Interviewer: What is the target?

Designer: A probable nicotinate-nucleotide adenylyltransferase from Carboxydothermus hydrogenoformans. The binder is a 118-residue nanobody. Every structure and outcome here is a computational prediction, not an assay result.

Interviewer: The target sequence is MAGAKIGIFGGSFNPVHLGHLVLAREAFWQAKLNQVIFIPAKIPPHKKEGVISEQHRFQMLRLALKKYPEFSVSNIEFLRDKPSYTFDTVEELKLLYPHDELYFITGADGLLEITGWYRGEELLKKIPIIAVSRAGVSKEVFLNQVQYLKNRYRAQIIVVEMPEIGISSSLIRQRIREKLPYSHLIPVEVYDYIVANNLYR

The starting nanobody is QVQLQESGGGLVQAGGSLRLSCAASGTTISKNTMGWYRQAPGKERELVAGIKDEDNTGYADSVKSRFTISRDNAKNTVYLQMNSLKPEDTAVYYCAAVDRRTLSFFYWGQGTQVTVSS

Predicted starting complex, target first:
């Protein structure tokens, strides 16, 4: 049985928004993936300021992804007692999907920081990276980092370009606190969920 | 509704063997990726073996060649054969299931204690 190409997209998703969906969609078709798994992060208790519960973030992802059969969400990081490092999550996923090709999806900020992550240099050698260029980091800086990681660590990197989208979770959370319109920045199902549960107020 | 029940743990001398069983109800194991996790005192829970189907198994380096995961779809049961046991294999062992249809919820059993004496 041929293995599937599976993208791993980690983040806080606090909340998930249209920028996340565009990023995942662009990675999916440009890197010729069969699936993308969204993995909401387990946030340490002392870093939970402004971060809603794991259950809410997971549910909003389920709602946002319902119309995309190629996308799924995993609660794998929530099942641990401590926050997970990306390296450990990838190792666990490799054991659960032993004959599938796993690809780690990260944006420009993650790509610039990845060598500083827990065992990040090992991660670069263990899993192909899908690096998505985005607003906020110059294309020159981004591509220089790609070349640096390929040369220094022999990283396998697929560069993905996405439309420049200025949507962020922090923007959305700010608009909610200030009672400003935000519904056009997120899927309607996520908007309905936020309202019904009075989140981010 | 999904329930996983582990059995087969116990006390064993180093070098010995144990076979753990995980009986599932409320789901069909052939529709899931099944895994065995363990948690030793003071340590984080770790995945030691996973099975997607008979030809798709994975093992942590610490147990490779000593442990074998398998399943019996007719009995809706997953097994972990543990050979050449070491004191460092002492842990509570948990069966886990990931249901692909419900978008990757993890379901856990209650765990079974394995103790390996030196």
């Amino acid at each position: 049985m041929a293995g599937a190409k599976i993208g791993i997209f980690g983040g806080s998703f606090n909340p998930v928004h249209l920028g996340h969906l565009v990023l995942a969609r662009e990675a999916f078709w440009q890197a010729k993936l069969n699936q993308v798994i969204f993995i909401p992060a387990k946030i340490p208790p002392h870093k939970k300021e402004g971060v809603i519960s794991e259950q809410h973030r997971f549910q909003m992802l389920r709602l946002a992804l319902k119309k995309y059969p190629e996308f799924s969400v995993s609660n794998i990081e929530f099942l641990r007692d401590k926050p997970s490092y990306t390296f450990d999550t990838v190792e666990e996923l490799k054991l659960l999907y032993p004959h599938d090709e796993l690809y780690f999806i990260t944006g420009a900020d993650g790509l610039l920081e990845i060598t500083g992550w827990y065992r990040g240099e090992e991660l670069l050698k263990k899993i192909p990276i899908i690096a998505v260029s985005r607003a906020g980091v110059s294309k020159e800086v981004f591509l220089n980092q790609v070349q640096y990681l390929k040369n220094r660590y022999r990283a396998q990197i697929i560069v993905v370009e996405m439309p420049e989208i200025g949507i962020s979770s922090s923007l959305i959370r700010q608009r909610i606190r200030e009672k400003l319109p935000y519904s056009h920045l997120i899927p309607v199902e996520v908007y309905d969920y936020i309202v019904a549960n009075n989140l981010y107020r | 509704q999904v329930q996983l029940q582990e059995s087969g743990g116990g006390l064993v001398q180093a070098g010995g063997s144990l076979r753990l069983s995980c009986a599932a109800s409320g789901t069909t194991i052939s529709k899931n990726t099944m895994g065995w996790y363990r948690q030793a005192p003071g340590k984080e829970r770790e995945l030691v073996a996973g099975i997607k189907d008979e030809d798709n198994t994975g093992y942590a380096d610490s147990v490779k060649s000593r442990f074998t995961i398998s399943r019996d779809n007719a009995k809706n049961t997953v097994y972990l054969q543990m050979n050449s046991l070491k004191p460092e294999d002492t842990a509570v062992y948990y069966c886990a299931a990931v249901d692909r249809r419900t978008l990757s919820f993890f379901y856990w059993g209650q765990g079974t204690q394995v103790t390996v004496s030196s």

Numbering sequentially along each chain, where does it sit?

Designer: Against a helix bearing the target's Glu92, Leu95 and Leu96, and the loop that follows. The binder's framework Tyr37 hydrogen-bonds to Glu92, and its Leu47 lies against all three. Its CDR2 meets the loop at Pro98, His99 and Asp100, while its Phe106 and Trp108 rest on the target's Leu79.

Interviewer: Would changing the binder's Asn56 to Arg, in CDR2, disrupt binding?

Designer: No, predicted binding looks undisturbed. Asn56 lies against the target's Pro98 and His99. Arginine keeps His99 and trades Pro98 for Met1, apparently an even exchange. The starting sequence remains the working design.

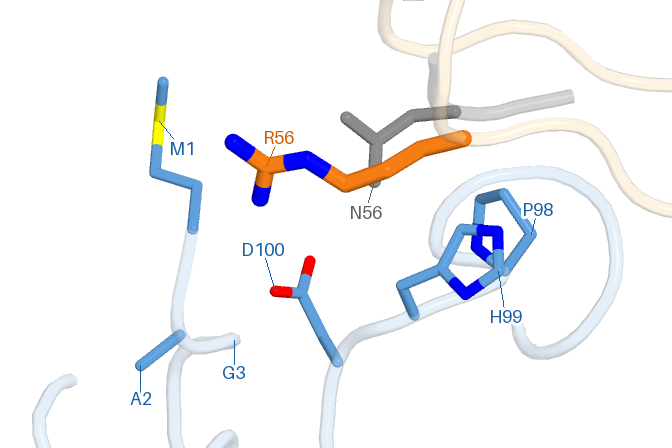
Asn56 to Arg near the target's Met1, Pro98 and His99, with the old side chain gray, the new one orange and target residues blue. Each close-up shows one of several predicted models, with close polar atoms joined by dashes; the text goes by what most predictions agree on, which may be fewer bonds.

Interviewer: How would you describe the impact of Lys52 to Phe and Gly58 to Ser in CDR2, with Phe106 to Tyr in CDR3?

Designer: Negative, by the prediction, and the mutant has no reliable placement. Phenylalanine cannot reproduce Lys52's salt bridge to the target's Asp100, which is one plausible cause. But serine also adds bulk near the target's Leu95 and Pro98, and tyrosine brings a hydroxyl toward its Leu79, so the blame cannot be assigned.

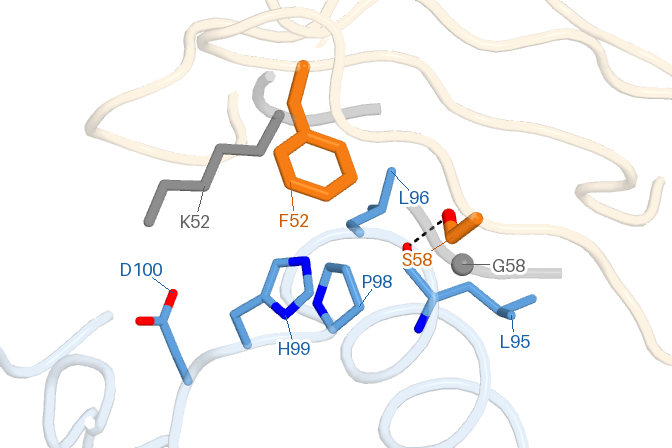
Lys52 to Phe and Gly58 to Ser, with the target's Leu95, Pro98 and Asp100.

Interviewer: Do Thr33 to Ala, Thr57 to Ala and Ser104 to Ala, one in each CDR, raise, lower or preserve binding?

Designer: They are predicted to lower it, leaving the pose uncertain. Thr33 rests on the target's Leu96, Thr57 grazes Pro98 and His99, and Ser104 skims Val73 through Asn75. Trimming all three may remove several small supports at once.

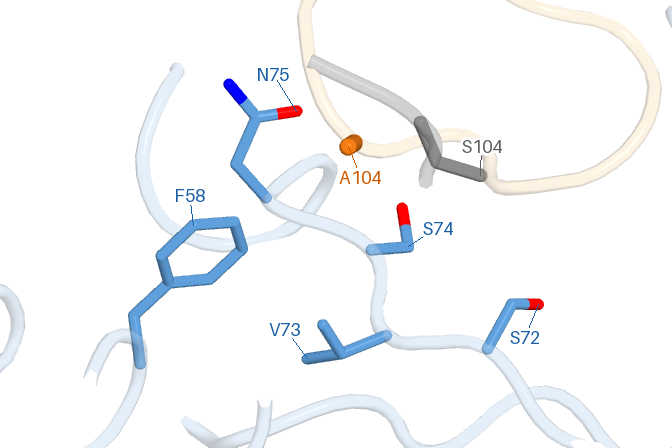
Ser104 to Ala beside the target's Val73, Ser74 and Asn75.

Interviewer: Is Thr102 to Ser, in CDR3, likely to make the binder stickier?

Designer: No, it is predicted to be about unchanged. Thr102 has no lasting contact. Serine, one methyl smaller, brushes the target's Phe71, Ser72 and Val73, while the binder's Tyr37 loses its hydrogen bond to Glu92. The working design keeps threonine.

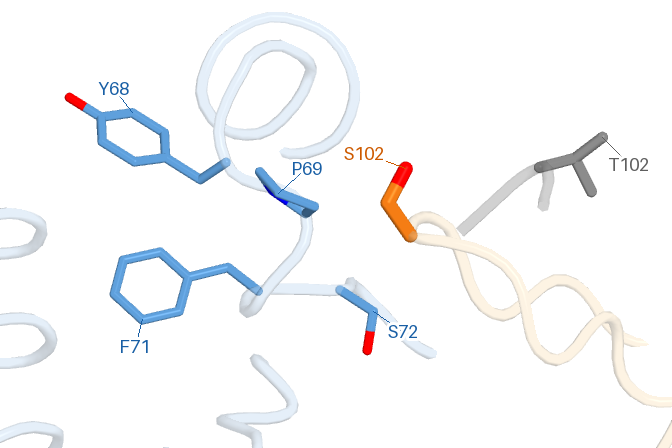
Thr102 to Ser near the target's Phe71 and Ser72, with the old binder laid onto the new pose.

Interviewer: Would Ser104 to Arg, also in CDR3, disrupt binding?

Designer: Yes, the prediction is weaker binding, without a dependable pose. Serine sits lightly against the target's Val73, Ser74 and Asn75. I infer that a long, charged side chain is hard to accommodate there.

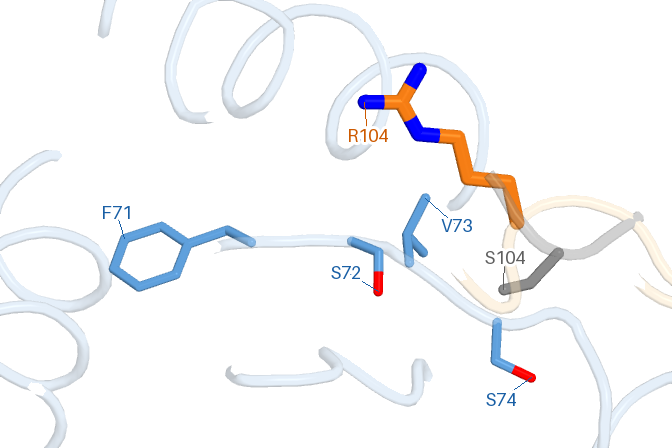
Ser104 to Arg with the target's Ser72, Val73 and Ser74.

Interviewer: What is the impact of Gly50 to Gln in CDR2, plus Leu103 to Ile, Phe105 to Met and Phe106 to Ser in CDR3?

Designer: Strongly negative, as modelled, with no settled placement. Glutamine needs room where glycine just reaches the target's Leu95. The mutant also removes the rings lying on the target's Arg62 and Leu79, while Leu103 has no steady partner to lose. Crowding or lost packing could each contribute.

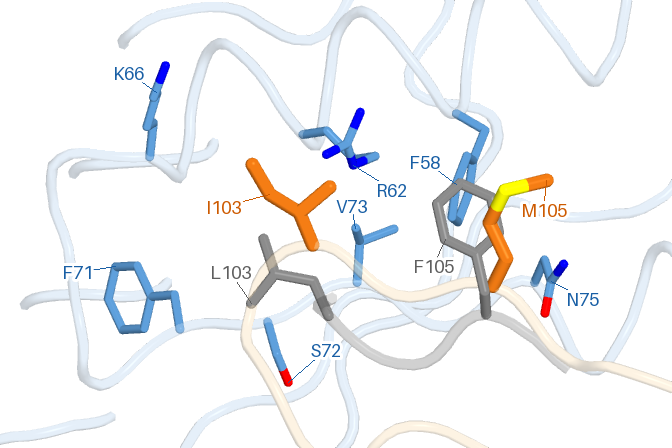
Leu103 to Ile and Phe105 to Met near the target's Phe58, Arg62 and Val73, with the mutant laid onto the earlier pose.

Interviewer: Does Gly58 to Arg, in CDR2, raise, lower or preserve binding?

Designer: It sharply lowers predicted binding, and no convincing pose emerges. Glycine only grazes the target's Leu95 and Pro98, but a light contact need not mean spare room. Arginine may crowd that surface, or the nanobody may need glycine's backbone flexibility.

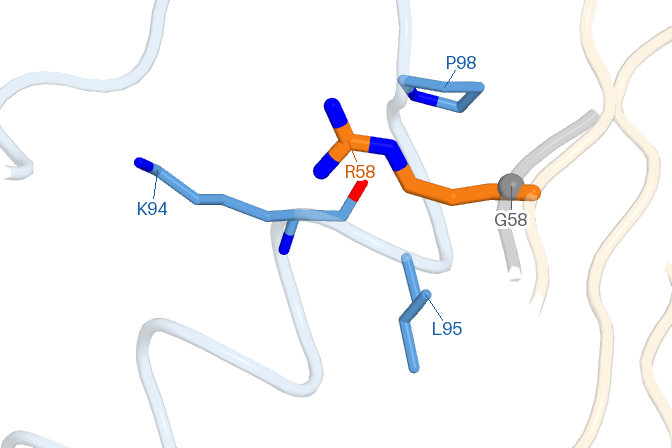
Gly58 to Arg by the target's Lys94, Leu95 and Pro98.

Interviewer: Are Met34 to Val in CDR1, Tyr59 to Thr in CDR2, and Arg100 to Lys and Thr102 to Ser in CDR3 likely to make it stickier?

Designer: Yes, it is predicted to be stickier, and this mutant becomes the working design. Position 34 stays off the target, and 59 still skims Leu95. The binder's Lys100 now brushes the target's Tyr97, and Ser102 lightly meets Ile37, Ser72 through Ser74, and Tyr97. The binder's Asn56 also gains a hydrogen bond to the His99 backbone. CDR3 may be seating more closely, but Ser102 alone was neutral, and no single substitution earns the credit.

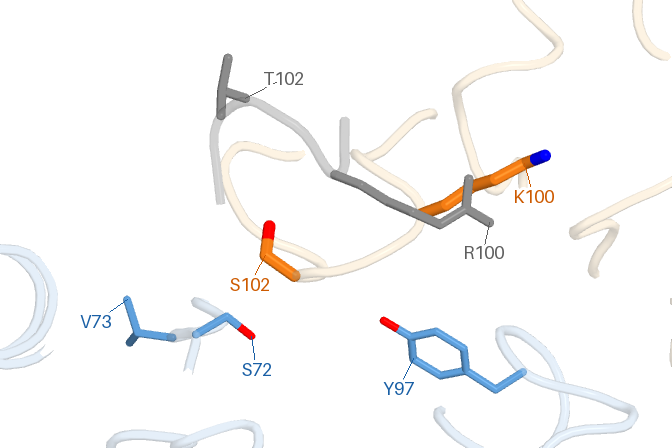
Thr102 to Ser and Arg100 to Lys near the target's Ser72, Val73 and Tyr97, with the old binder laid onto the new pose.

Interviewer: Would Lys52 to Ile and Thr59 to Tyr in CDR2, with Lys100 to Gly and Arg101 to Leu in CDR3, disrupt binding?

Designer: Yes, severely in the prediction, and the pose becomes unreliable. Lys52 pairs with the target's Asp100 and leans on Tyr97. Arg101 makes backbone hydrogen bonds with the target's Gln35 and Tyr97 and also bonds to the Pro69 backbone. Greasy replacements cannot supply the polar side-chain interactions, and glycine may loosen CDR3. Position 59 merely returns to its starting residue.

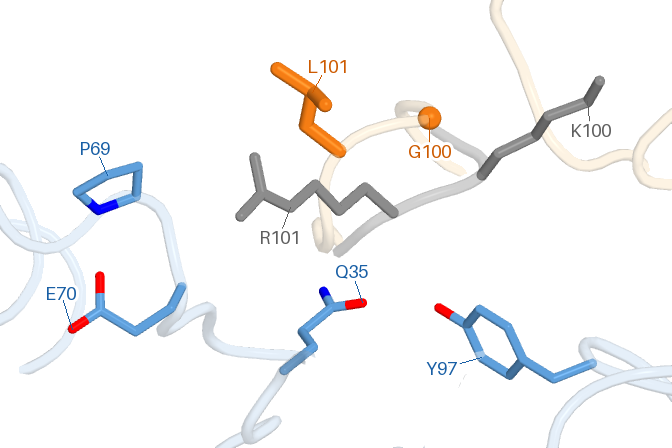
Arg101 to Leu and Lys100 to Gly with the target's Gln35, Pro69 and Tyr97.

Interviewer: How would you describe Thr33 to Ala in CDR1, with Ser102 to Thr and Leu103 to Ile in CDR3?

Designer: Most likely negative, going by the model. Alanine loses Thr33's contact with the target's Leu96, and Thr102 brushes only Ser72. In the working design, Leu103 lies against the target's Leu96 and Tyr97 and makes a backbone hydrogen bond with Ser74, whereas isoleucine keeps only Tyr97. Both new CDR3 residues branch close to the backbone, which may hinder the loop's fit.

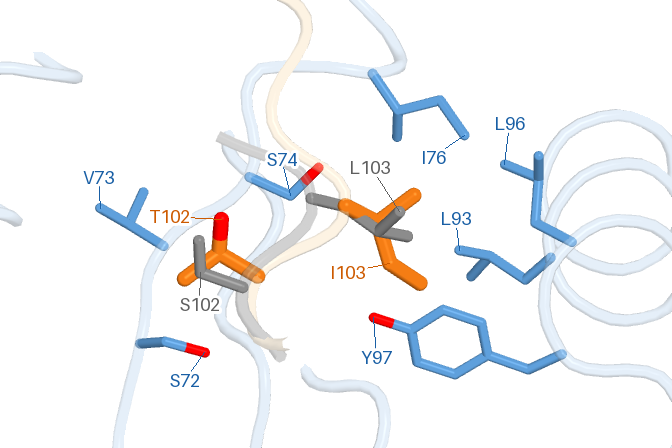
Leu103 to Ile and Ser102 to Thr beside the target's Ser72, Ser74, Leu96 and Tyr97.

Interviewer: Do Ile51 to Trp and Asp55 to Tyr in CDR2, with Phe105 to Gln in CDR3, raise, lower or preserve binding?

Designer: They greatly lower computed binding, leaving no trustworthy pose. Ile51 skims the target's Leu95, Asp55 makes a backbone hydrogen bond with His99, and Phe105 lies on Arg62. Two large rings could distort CDR2, though this mutant cannot separate their effect from glutamine's.

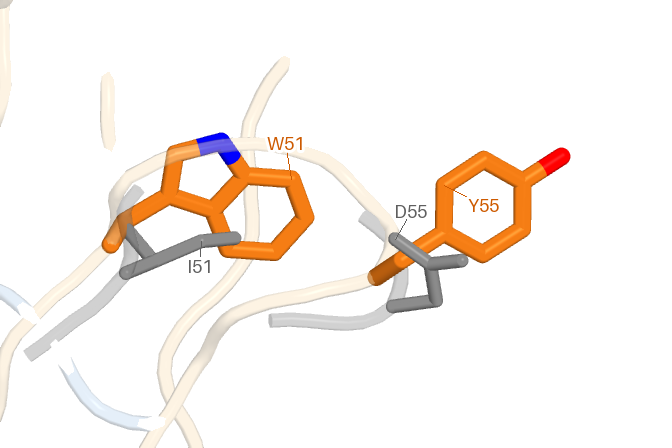
Asp55 to Tyr and Ile51 to Trp, with no target residue close enough to be drawn.

Interviewer: Are Thr33 to Pro, Asp55 to Thr and Leu103 to Phe, one per CDR, likely to make it stickier?

Designer: No, predicted binding is about the same. Position 33 switches from the target's Leu96 to Tyr97, and 55 gives up its His99 hydrogen bond for a glancing touch. Phe103 keeps the Ser74 bond and Tyr97 packing, exchanging Leu96 for Ile37. Phenylalanine, like leucine, branches farther out than isoleucine, which may help it fit. The working design stands.

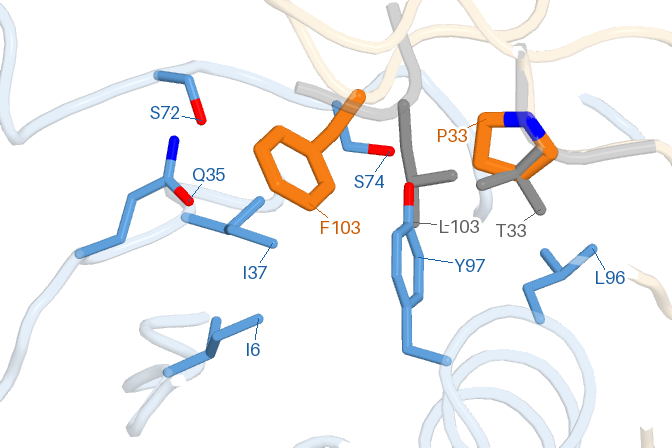
Leu103 to Phe and Thr33 to Pro with the target's Ile37, Ser74, Leu96 and Tyr97.

Interviewer: Would Gly50 to Asp and Asn56 to Gly in CDR2, with Arg101 to Leu and Phe105 to Lys in CDR3, disrupt binding?

Designer: Yes, the predicted loss is large, and the placement is uncertain. Aspartate puts a charge by the target's nonpolar Leu95 and Pro98, while lysine puts a like charge by its Arg62. Glycine removes the side chain bonding to the His99 backbone, and leucine the one bonding to the Pro69 backbone. Any of these might matter.

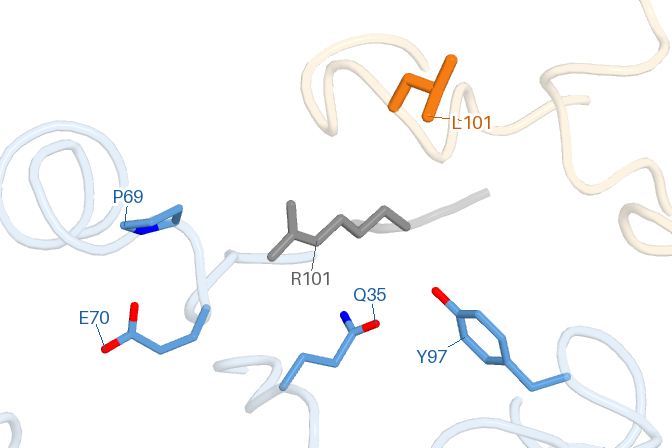
Arg101 to Leu near the target's Gln35, Pro69 and Tyr97, with the mutant laid onto the earlier pose.

Interviewer: What is the impact of Phe105 to Gln alone?

Designer: Strongly positive in the prediction, so it joins the working design. Phenylalanine lies on the target's Arg62, glutamine has no lasting partner, and the binder's Trp108 even loses its contact with Leu79. The contacts don't explain the gain. It does suggest that the CDR2 rings were the trouble when this substitution accompanied them.

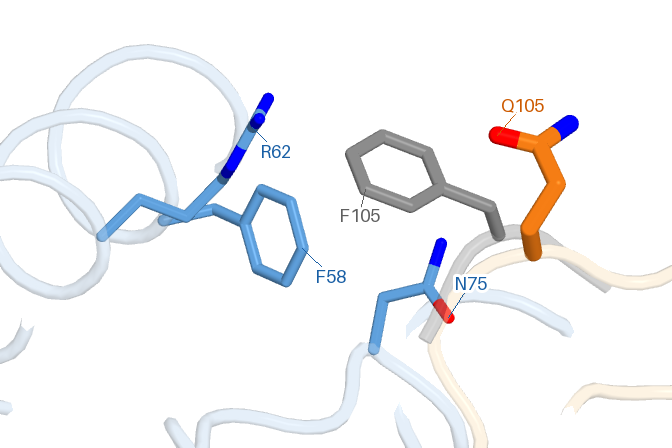
Phe105 to Gln with the target's Phe58, Arg62 and Asn75.

Interviewer: In this new setting, does Ser104 to Arg raise, lower or preserve binding?

Designer: It lowers predicted binding steeply, again with no dependable pose. Serine now grazes the target's Phe58 as well as Val73 through Asn75. Arginine faring poorly in both backgrounds suggests that this spot cannot take its size or charge.

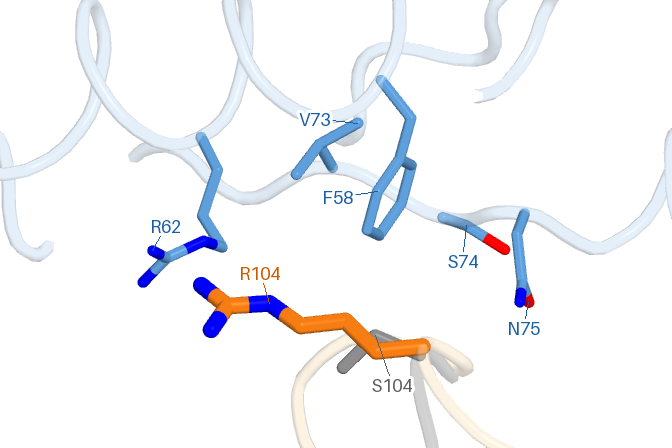
Ser104 to Arg among the target's Phe58, Arg62, Val73 and Asn75.

Interviewer: Is Asn56 to Arg likely to make the current working design stickier?

Designer: No, it is expected to be about unchanged. Arginine gives up the bond to the target's His99 backbone, but lies on Pro98 and His99 and forms a salt bridge with Asp100. The binder's Lys52 gains packing on Pro98 and Ser104 on Phe58, while Asp55 loses its His99 bond. These changes seem to cancel, and asparagine stays.

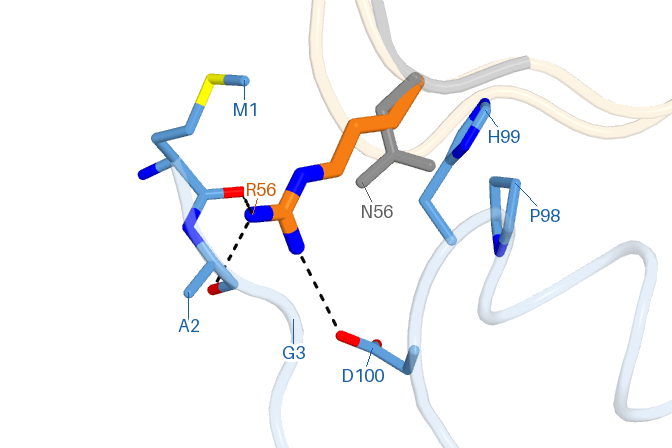
Asn56 to Arg by the target's Pro98, His99 and Asp100.

Interviewer: Would Asn32 to Tyr in CDR1, with Ile51 to Ser and Asn56 to Arg in CDR2, disrupt binding?

Designer: No, it enhances predicted binding and becomes the working design. Position 32 stays off the target, 51 still skims Leu95, and Arg56 rests on His99 without asparagine's hydrogen bond. The binder's Glu44 gains a bond to the target's Asp81 backbone, and Lys52 shifts its packing from Tyr97 to Pro98. The binder's Asp55 and Lys100 lose backbone bonds with His99 and Tyr97, respectively. Arg56 alone was neutral, so the other substitutions or the combination probably matter, though the contacts give no clear reason.

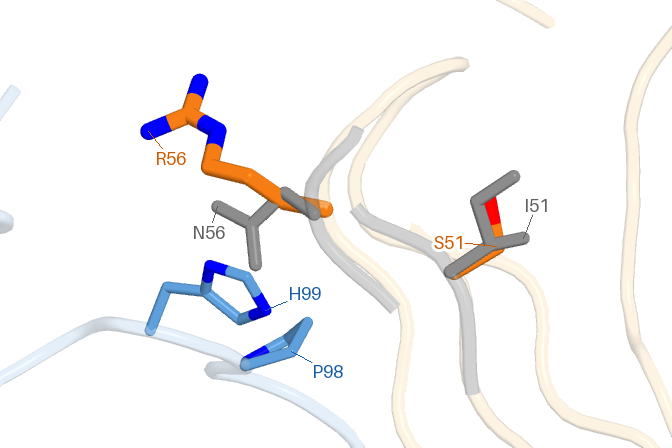
Asn56 to Arg and Ile51 to Ser with the target's Pro98 and His99.

Interviewer: Which design comes out best overall?

Designer: That last mutant, predicted to bind far better than the start and with a confidently modelled interface. It carries Tyr32, Val34, Ser51, Arg56, Thr59, Lys100, Ser102 and Gln105. Its sequence is QVQLQESGGGLVQAGGSLRLSCAASGTTISKYTVGWYRQAPGKERELVAGSKDEDRTGTADSVKSRFTISRDNAKNTVYLQMNSLKPEDTAVYYCAAVDKRSLSQFYWGQGTQVTVSS

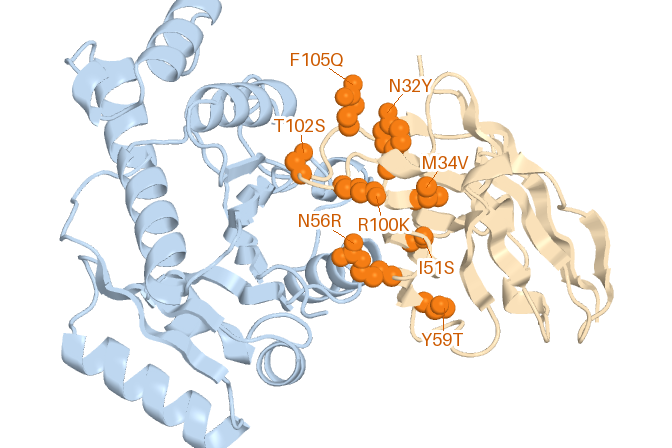
The whole final complex, with the target pale blue, the binder pale orange and side chains that differ from the start as orange spheres.

Interviewer: So what does this target want from a binder?

Designer: The predictions favor nonpolar cover for its exposed leucines: the binder's Leu47 on Leu95 and Leu96, Thr33 and Leu103 on Leu96, and Phe106 and Trp108 on Leu79. Polar partners surround these, with the binder's Tyr37 bonding to Glu92, Lys52 pairing with Asp100, and Arg101 reaching Gln35, Pro69 and Tyr97. Position 103 appears to accept leucine or phenylalanine, keeping its backbone bond with Ser74, and 56 takes asparagine or arginine. At 105, glutamine is clearly favored over phenylalanine.

They disfavor arginine at the binder's 58 and 104, where glycine and serine serve. With less certainty, since these substitutions came in groups, they argue against enlarging Gly50, adding bulky rings to CDR2, putting alanine at 33 or isoleucine at 103, and making 52 or 101 hydrophobic.